Side-chain substitutions in a nanobody designed against YjhB

The target was YjhB, a bacterial ADP-ribose pyrophosphatase of the NUDIX family.

Target sequence: MKKELHCAGLIVVKDRQLLLAFSNNKQAWYLPGGKVDAGETAVNGLQREVAEELNIHIPLEELQWYHHISAPAFGENGLQMQQDCFIHALTQTPVPSSEIGAVKYFSLADYQKEPQQVPGVLIAFEKLREDGLVD

Starting nanobody (the binder), numbered sequentially along the chain: QVQLQESGGGLVQAGGSLRLSCAASGFTVSDYLMGWYRQAPGKEREFVAWIFKAGRTNYADSVKGRFTISRDNAKNTVYLQMNSLKPEDTAVYYCARFEGRDNGGEKYWGQGTQVTVSS

Predicted structure:
């Protein structure tokens, strides 16, 4: 039986490119967000993680559920990530904080040049392409 | 019951303007991601514009600067103002509501309104 990890992720698209955050610990680009704590809703967990990682407060009413991603957790055998993704039209400039070393907007083509590609991020790109937000 | 009714289409000469309306019932437009898509003959339906729950907007490159999506929450209606129209804007225009979590992310579509731009 697979172990599951409940996560929340932030979807921000600008100029047809997806906002990603570089994890210093995992050495890969991820959707901003993280694990949802016990007793926490996904949207509350996302707000908390985005404040920690990007130094941005997004009011809960501005976060809109967009898609659920199920994918193998990057670098963790036997662990399945279940990620609630929330879309937002971000106007603030994210400032990397905590374990996050950088932020960048990616096209899928540029992301595929990265040495490590997180499965959940690839699924996010596919959904966004289907919805016409990225190429 | 969720319904989306588009109106305001028609025949217009190139360079002209039209405003499309999407009257919604059975839900509140400001609670959802709302959008406009279009389908020209022989082509796939394509993205035109989105208006996010918080009111920010996003546009296809082909319409940026010419089209404006907006909404009137008191009338529960989403609009698409189309200026500087070109023959390639000829299409059936559809209003869409993105679904929330309980419907798996499927969109609701309106019936469509025809826009024809003559040279």
């Amino acid at each position: 039986m697979k172990k599951e990890l409940h996560c929340a992720g932030l979807i921000v698209v600008k100029d047809r490119q997806l906002l990603l955050a570089f994890s210093n610990n995992k050495q890969a680009w991820y959707l901003p967000g993280g694990k949802v704590d016990a007793g926490e809703t996904a949207v509350n967990g996302l707000q908390r993680e985005v404040a920690e990682e990007l130094n941005i407060h997004i009011p809960l009413e501005e976060l809109q559920w967009y898609h659920h991603i199920s994918a193998p957790a990057f670098g963790e055998n036997g662990l399945q990530m279940q990620q609630d993704c929330f879309i937002h039209a971000l106007t603030q400039t994210p400032v990397p904080s905590s374990e996050i070393g950088a932020v960048k907007y990616f096209s899928l083509a540029d992301y595929q040049k990265e040495p490590q590609q997180v499965p959940g991020v690839l699924i996010a790109f596919e959904k966004l392409r289907e919805d016409g937000l990225v190429d | 019951q969720v319904q989306l009714q588009e109106s305001g289409g028609g025949l217009v000469q190139a360079g002209g303007s039209l405003r499309l309306s999407c009257a919604a019932s059975g839900f509140t437009v400001s609670d959802y991601l709302m959008g406009w898509y279009r389908q020209a003959p022989g082509k796939e339906r394509e993205f035109v514009a989105w208006i996010f729950k918080a009111g920010r907007t996003n546009y296809a490159d082909s319409v940026k600067g010419r089209f404006t999506i907006s909404r009137d929450n008191a009338k529960n209606t989403v609009y698409l103002q189309m200026n500087s129209l070109k023959p390639e804007d000829t299409a059936v225009y559809y209003c869409a509501r993105f679904e929330g979590r309980d419907n798996g992310g499927e969109k609701y579509w309106g019936q469509g309104t025809q826009v024809t731009v003559s040279s």

All structures and outcomes described here were computed rather than measured, and real binding may differ.

In the first step, predicted affinity for the target after F52R/G100L was greatly reduced. The binder's Phe52, in CDR2, had rested against target residues Ile87, His88 and Ala89, while Gly100 in CDR3 had grazed the target's Trp65. The variant could not be placed reliably on the target. A charge may have suited the largely nonpolar patch poorly, or leucine may have strained a loop that relied on glycine's flexibility. The starting design was retained.

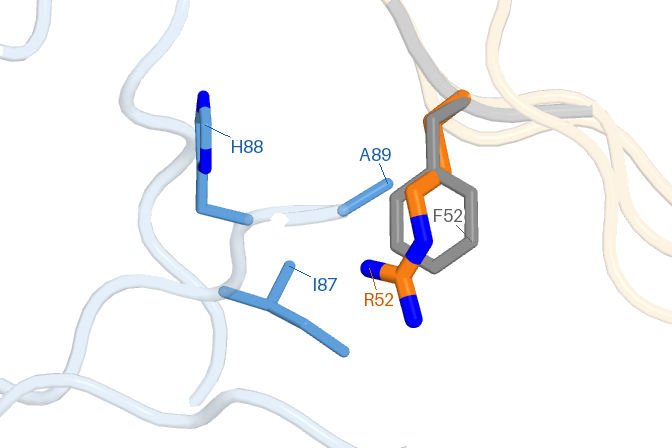
F52R overlaid on the earlier pose near target Ile87, His88 and Ala89, with the old side chain gray, the new one orange and target residues blue. Dashes in these pictures mark polar contacts in a single prediction; a bond that most other predictions lack is treated as absent in the text.

When R56L/R101F was applied to the starting design, binding was predicted to weaken, and the pair was dropped. Arg56 in CDR2 had lain against the target's Ala89 and Thr91, and Arg101 in CDR3 had packed against its Trp65 while forming a salt bridge with its Asp84. Phenylalanine could not have supplied that charge pair, but with two mutations and no dependable bound arrangement, the cause remained open.

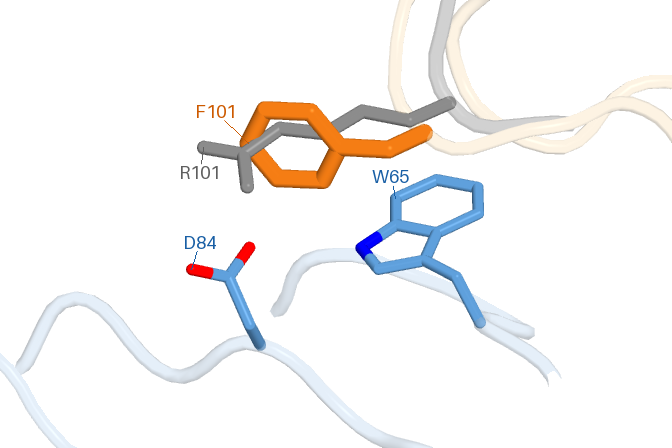
R101F beside target Trp65 and Asp84.

According to the prediction, the L33T/R101K variant bound far worse than the starting design, which again stayed in place. Leu33 in CDR1 had leaned on Gln64 in a target strand, and the variant's own contacts were too uncertain to read. Lysine preserved the positive charge at position 101, so the loss may have come from removing arginine's flat guanidinium group, from the shorter and more polar threonine, or from both.

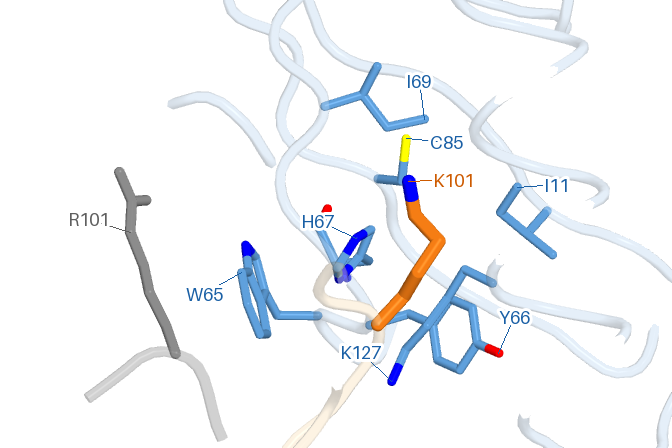
R101K overlaid on the earlier pose, with target residues including Trp65, Tyr66 and His67.

As far as predicted binding went, E99P was beneficial, and this variant became the best design so far. Glu99 in CDR3 had made no consistent contact, whereas proline lightly touched the target's Trp65. Elsewhere, the binder's Lys53 gained a backbone hydrogen bond to target Gln64, and its Phe98 came to rest against target Asp131. Because proline restricts the backbone, it may have helped by holding CDR3 in a suitable shape.

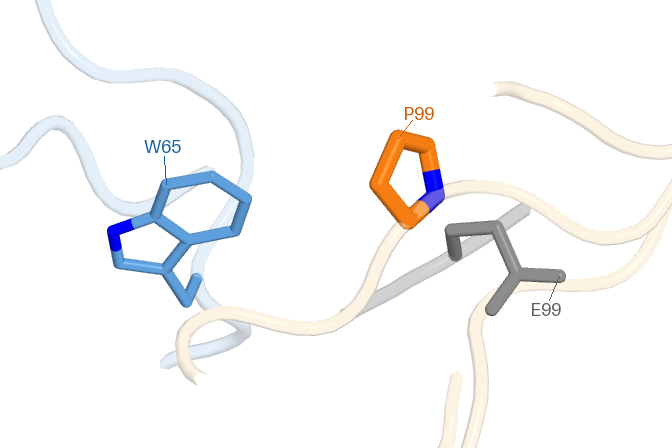
E99P beside target Trp65.

Modelled affinity after Y32L/F98M fell sharply from that of the E99P design, and neither mutation was kept. Tyr32 in CDR1 had lacked a stable partner, but Phe98 in CDR3 had packed against the target's Tyr66 and Asp131. No trustworthy complex emerged. Exchanging that aromatic ring for a flexible chain seemed the likelier cause, although Tyr32 might have mattered by supporting its own loop.

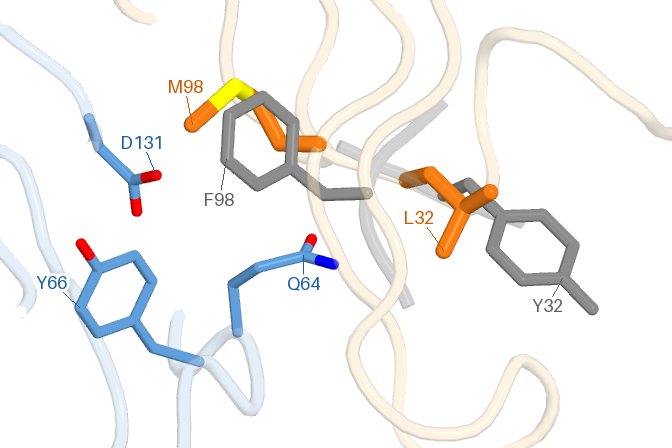
Y32L/F98M with target Gln64, Tyr66 and Asp131.

With R101M applied alone, the hold on the target was expected to weaken greatly, so arginine stayed. Methionine still lay against the target's Trp65, but the salt bridge to its Asp84 disappeared, and the binder's Trp50 lost its packing against target Tyr66. Nonpolar contact with Trp65 was apparently insufficient, which suggested a role for arginine's charged, hydrogen-bonding tip.

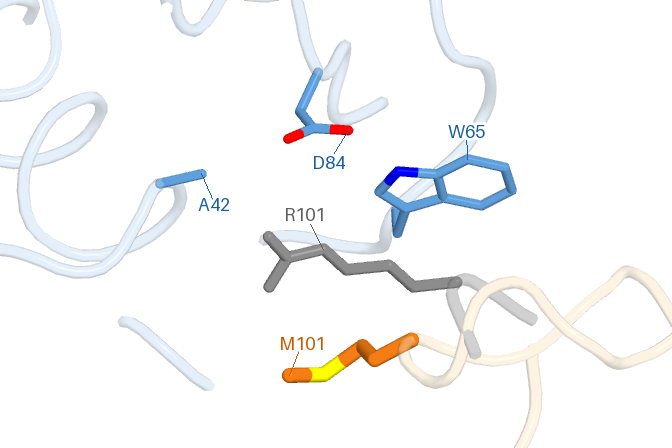
R101M with target Ala42, Trp65 and Asp84.

The F98R variant was predicted to bind far worse than the best design so far and was set aside. Where the binder's phenylalanine had met target Tyr66 and Asp131, no reliable contacts could be assigned to arginine, despite the nearby acid. Together with the earlier methionine variant, this pointed to a need for an uncharged aromatic ring at position 98.

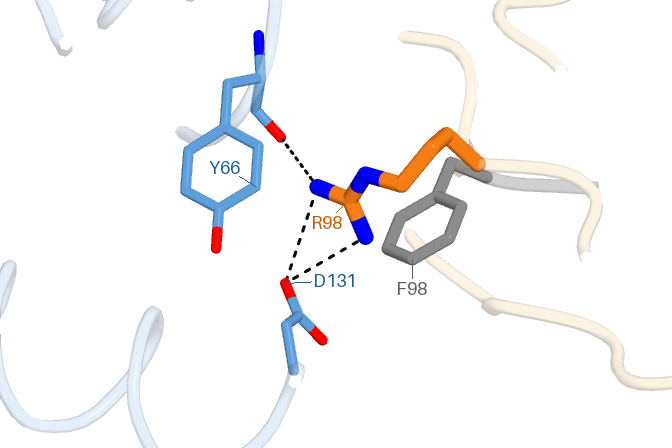
F98R beside target Tyr66 and Asp131.

For modelled binding, L33T/R56Q was strongly detrimental and was likewise discarded. In the best design so far, Leu33 lay against target Gln64, while Arg56 formed a salt bridge with target Glu62 and contacted Ala89. The variant had no well-defined position on the target. Threonine at position 33 had now appeared in two poor variants, but always with a second mutation that could have been responsible.

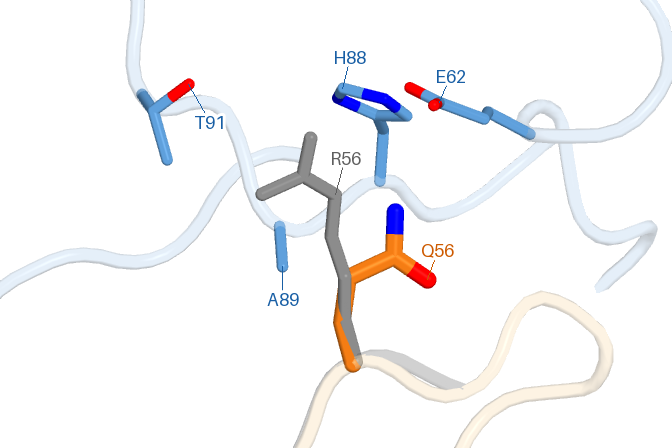
R56Q overlaid on the earlier pose near target Glu62, His88, Ala89 and Thr91.

Predicted affinity after R56A/N103D improved, and both mutations joined E99P in the best design so far. Alanine gave up the salt bridge to target Glu62 and only brushed Ala89, while position 103 in CDR3 had no lasting contact as either asparagine or aspartate. The contacts did not explain the gain, and neither mutation could be credited alone. The step did indicate that the Arg56 salt bridge was dispensable in this setting.

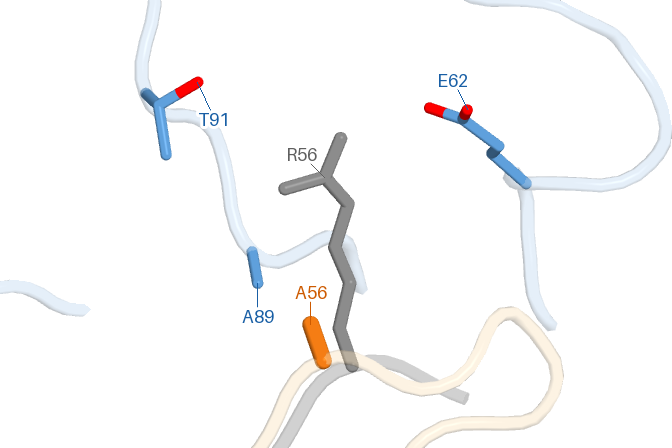
R56A with target Glu62, Ala89 and Thr91.

When K53P was introduced into CDR2 of this design, binding was predicted to weaken markedly, and the mutation was rejected. Proline packed against target Gln64 in place of the backbone hydrogen bond made by Lys53. The binder's Lys107 gained packing against target Asp131, but its Asp61 came close to the similarly charged target Asp15. Proline has no amide hydrogen and constrains the main chain, and either property could have cost the hydrogen bond to the target strand.

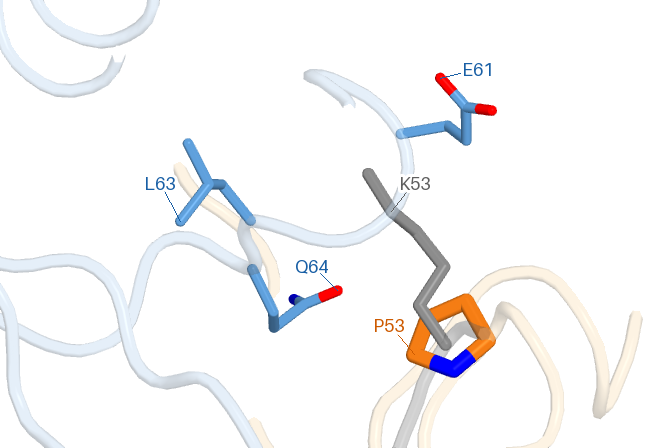
K53P with target Glu61, Leu63 and Gln64.

By the prediction, the L33I/R101Y variant bound much less well than the best design so far and was not carried forward. Isoleucine sat more closely against target Gln64 than leucine had, and tyrosine maintained the contact with target Trp65, but the binder's Lys53 lost its backbone hydrogen bond to Gln64. The β-branched isoleucine may have displaced that bond, or tyrosine may have been a poor substitute for arginine. Arg101 no longer showed its salt bridge to target Asp84 even before this step, so losing that pair could not readily explain the result.

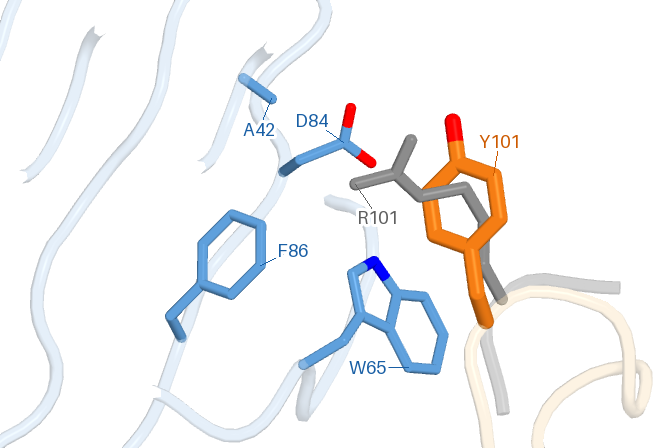
R101Y with target Ala42, Trp65, Asp84 and Phe86.

In terms of computed binding, G100F was highly detrimental, and glycine was retained. The added ring touched the target's Trp65 no more than glycine had, while the binder's Lys53 exchanged its backbone hydrogen bond to target Gln64 for simple packing. As may have happened with leucine in the first step, a bulky residue here plausibly reshaped CDR3 and shifted the binder on the target.

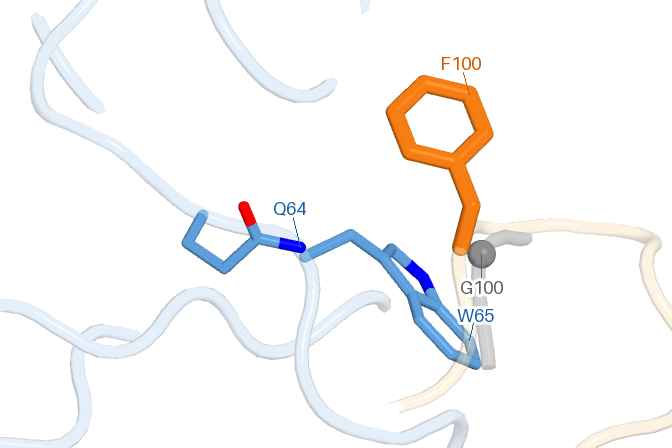
G100F beside target Gln64 and Trp65.

Expected affinity after W50F/K53S rose, and both CDR2 mutations were adopted. Trp50 had reached the target's Tyr66, Ile87 and Leu133, whereas the smaller phenylalanine met only Leu133. Serine preserved the backbone hydrogen bond to target Gln64, consistent with the main chain mattering more than the lysine charge at position 53. Smaller side chains may have let the loop settle more easily, but the contacts gave no clear reason for the improvement, and the two effects were not separated.

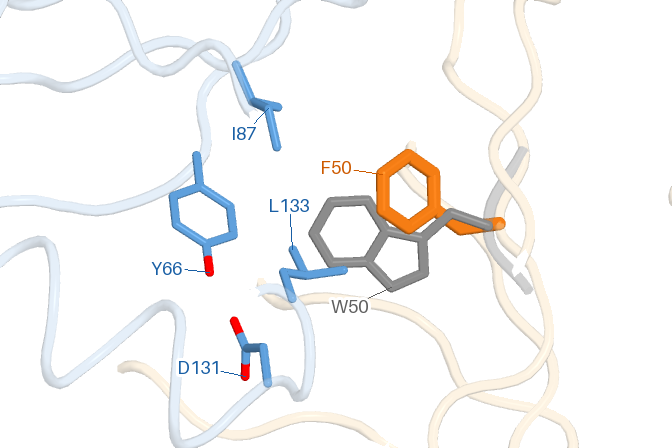
W50F with target Tyr66, Ile87, Asp131 and Leu133.

Once D31H/P99L was applied, the association was predicted to become far weaker, leaving the best design so far unchanged. Asp31 in CDR1 had only skimmed target Gln64, as Pro99 had target Trp65, yet the variant yielded no credible binding arrangement. So large a loss from such light contacts fitted a role for proline in shaping CDR3, although the histidine could also have contributed.

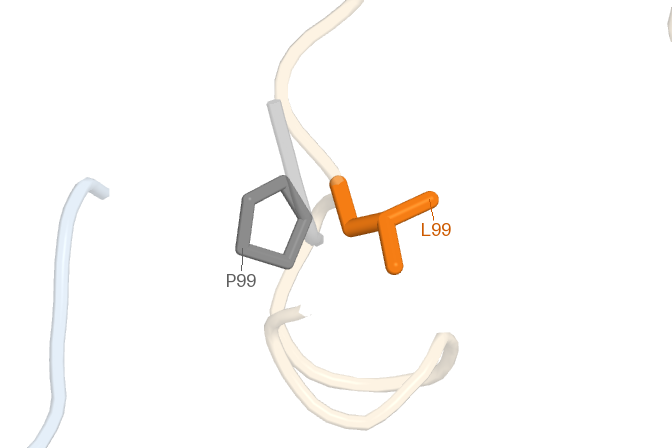
P99L, with no target residue near enough to be drawn.

According to the prediction, the F52M variant bound better than the best design so far, which it replaced. Methionine kept the contacts with target Ile87 and His88, gave up Ala89 and reached Gln64. Nearby, the binder's Phe50 gained packing against Ile87, and its Ser53 made a further hydrogen bond to Gln64. A flexible nonpolar chain probably fitted across these target strands better than the rigid ring, without the charge that arginine had brought in the first step.

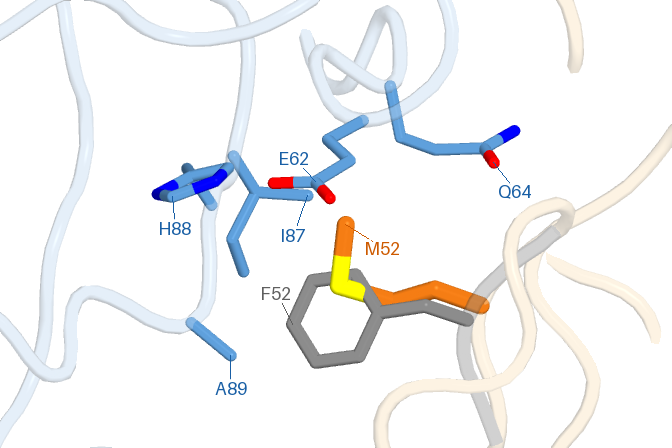
F52M with target Glu62, Gln64, Ile87, His88 and Ala89.

As far as predicted binding went, Y32H was roughly neutral, and tyrosine was kept. Both rings made only glancing contact with target Gln64, and new packing between the binder's Leu33 and target Tyr66 brought no evident advantage. Position 32 appeared to lie at the rim of the interface, where either ring could serve.

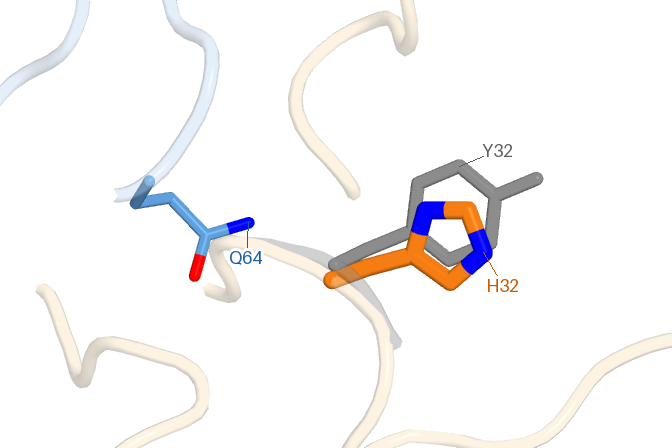
Y32H beside target Gln64.

The best design overall carried W50F/F52M/K53S/R56A/E99P/N103D. It was predicted to bind far better than the starting design, and its interface was modelled with confidence.

Final sequence: QVQLQESGGGLVQAGGSLRLSCAASGFTVSDYLMGWYRQAPGKEREFVAFIMSAGATNYADSVKGRFTISRDNAKNTVYLQMNSLKPEDTAVYYCARFPGRDDGGEKYWGQGTQVTVSS

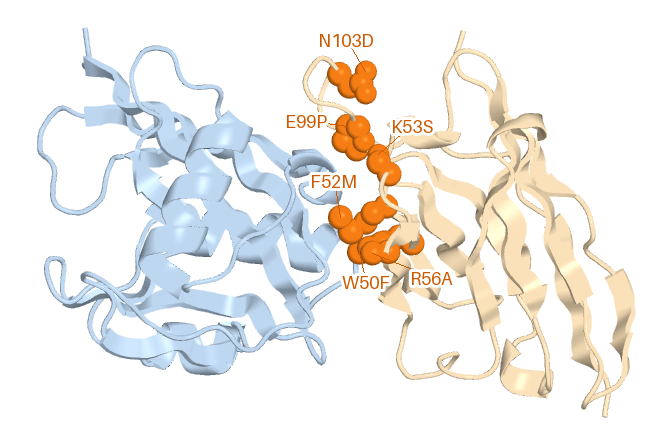
The whole final complex, with the target pale blue, the binder pale orange and side chains that differ from the start as orange spheres.

Taken together, the predictions favored a binder that covered the target strands bearing Gln64 to Tyr66 and Ile87 to His88, along with the stretch from Asp131 to Leu133. In CDR2, they favored flexible, nonpolar methionine at position 52 and a residue at 53 able to keep the backbone hydrogen bond to target Gln64. Phe50 with Ser53, and Ala56 with Asp103, were supported only as pairs. In CDR3, the preferred residues were aromatic Phe98 against target Tyr66 and Asp131, proline and glycine at 99 and 100, probably for loop shape, and Arg101 against target Trp65. The binder's Leu33, never varied alone, lay on target Gln64 and Ile87. Among the untested binder positions, Tyr37 hydrogen-bonded to the backbone of target Asp131, Lys107 formed a salt bridge with the same residue, Phe47 covered target Gly132 and Leu133, and Ala54 met target Glu62.

The predictions disfavored proline at binder position 53, arginine at 98 and bulk at 100, and every variant that replaced Arg101 fared worse. They tended to favor side chains that fitted the surface while preserving the hydrogen bond to Gln64 over those that merely added packing.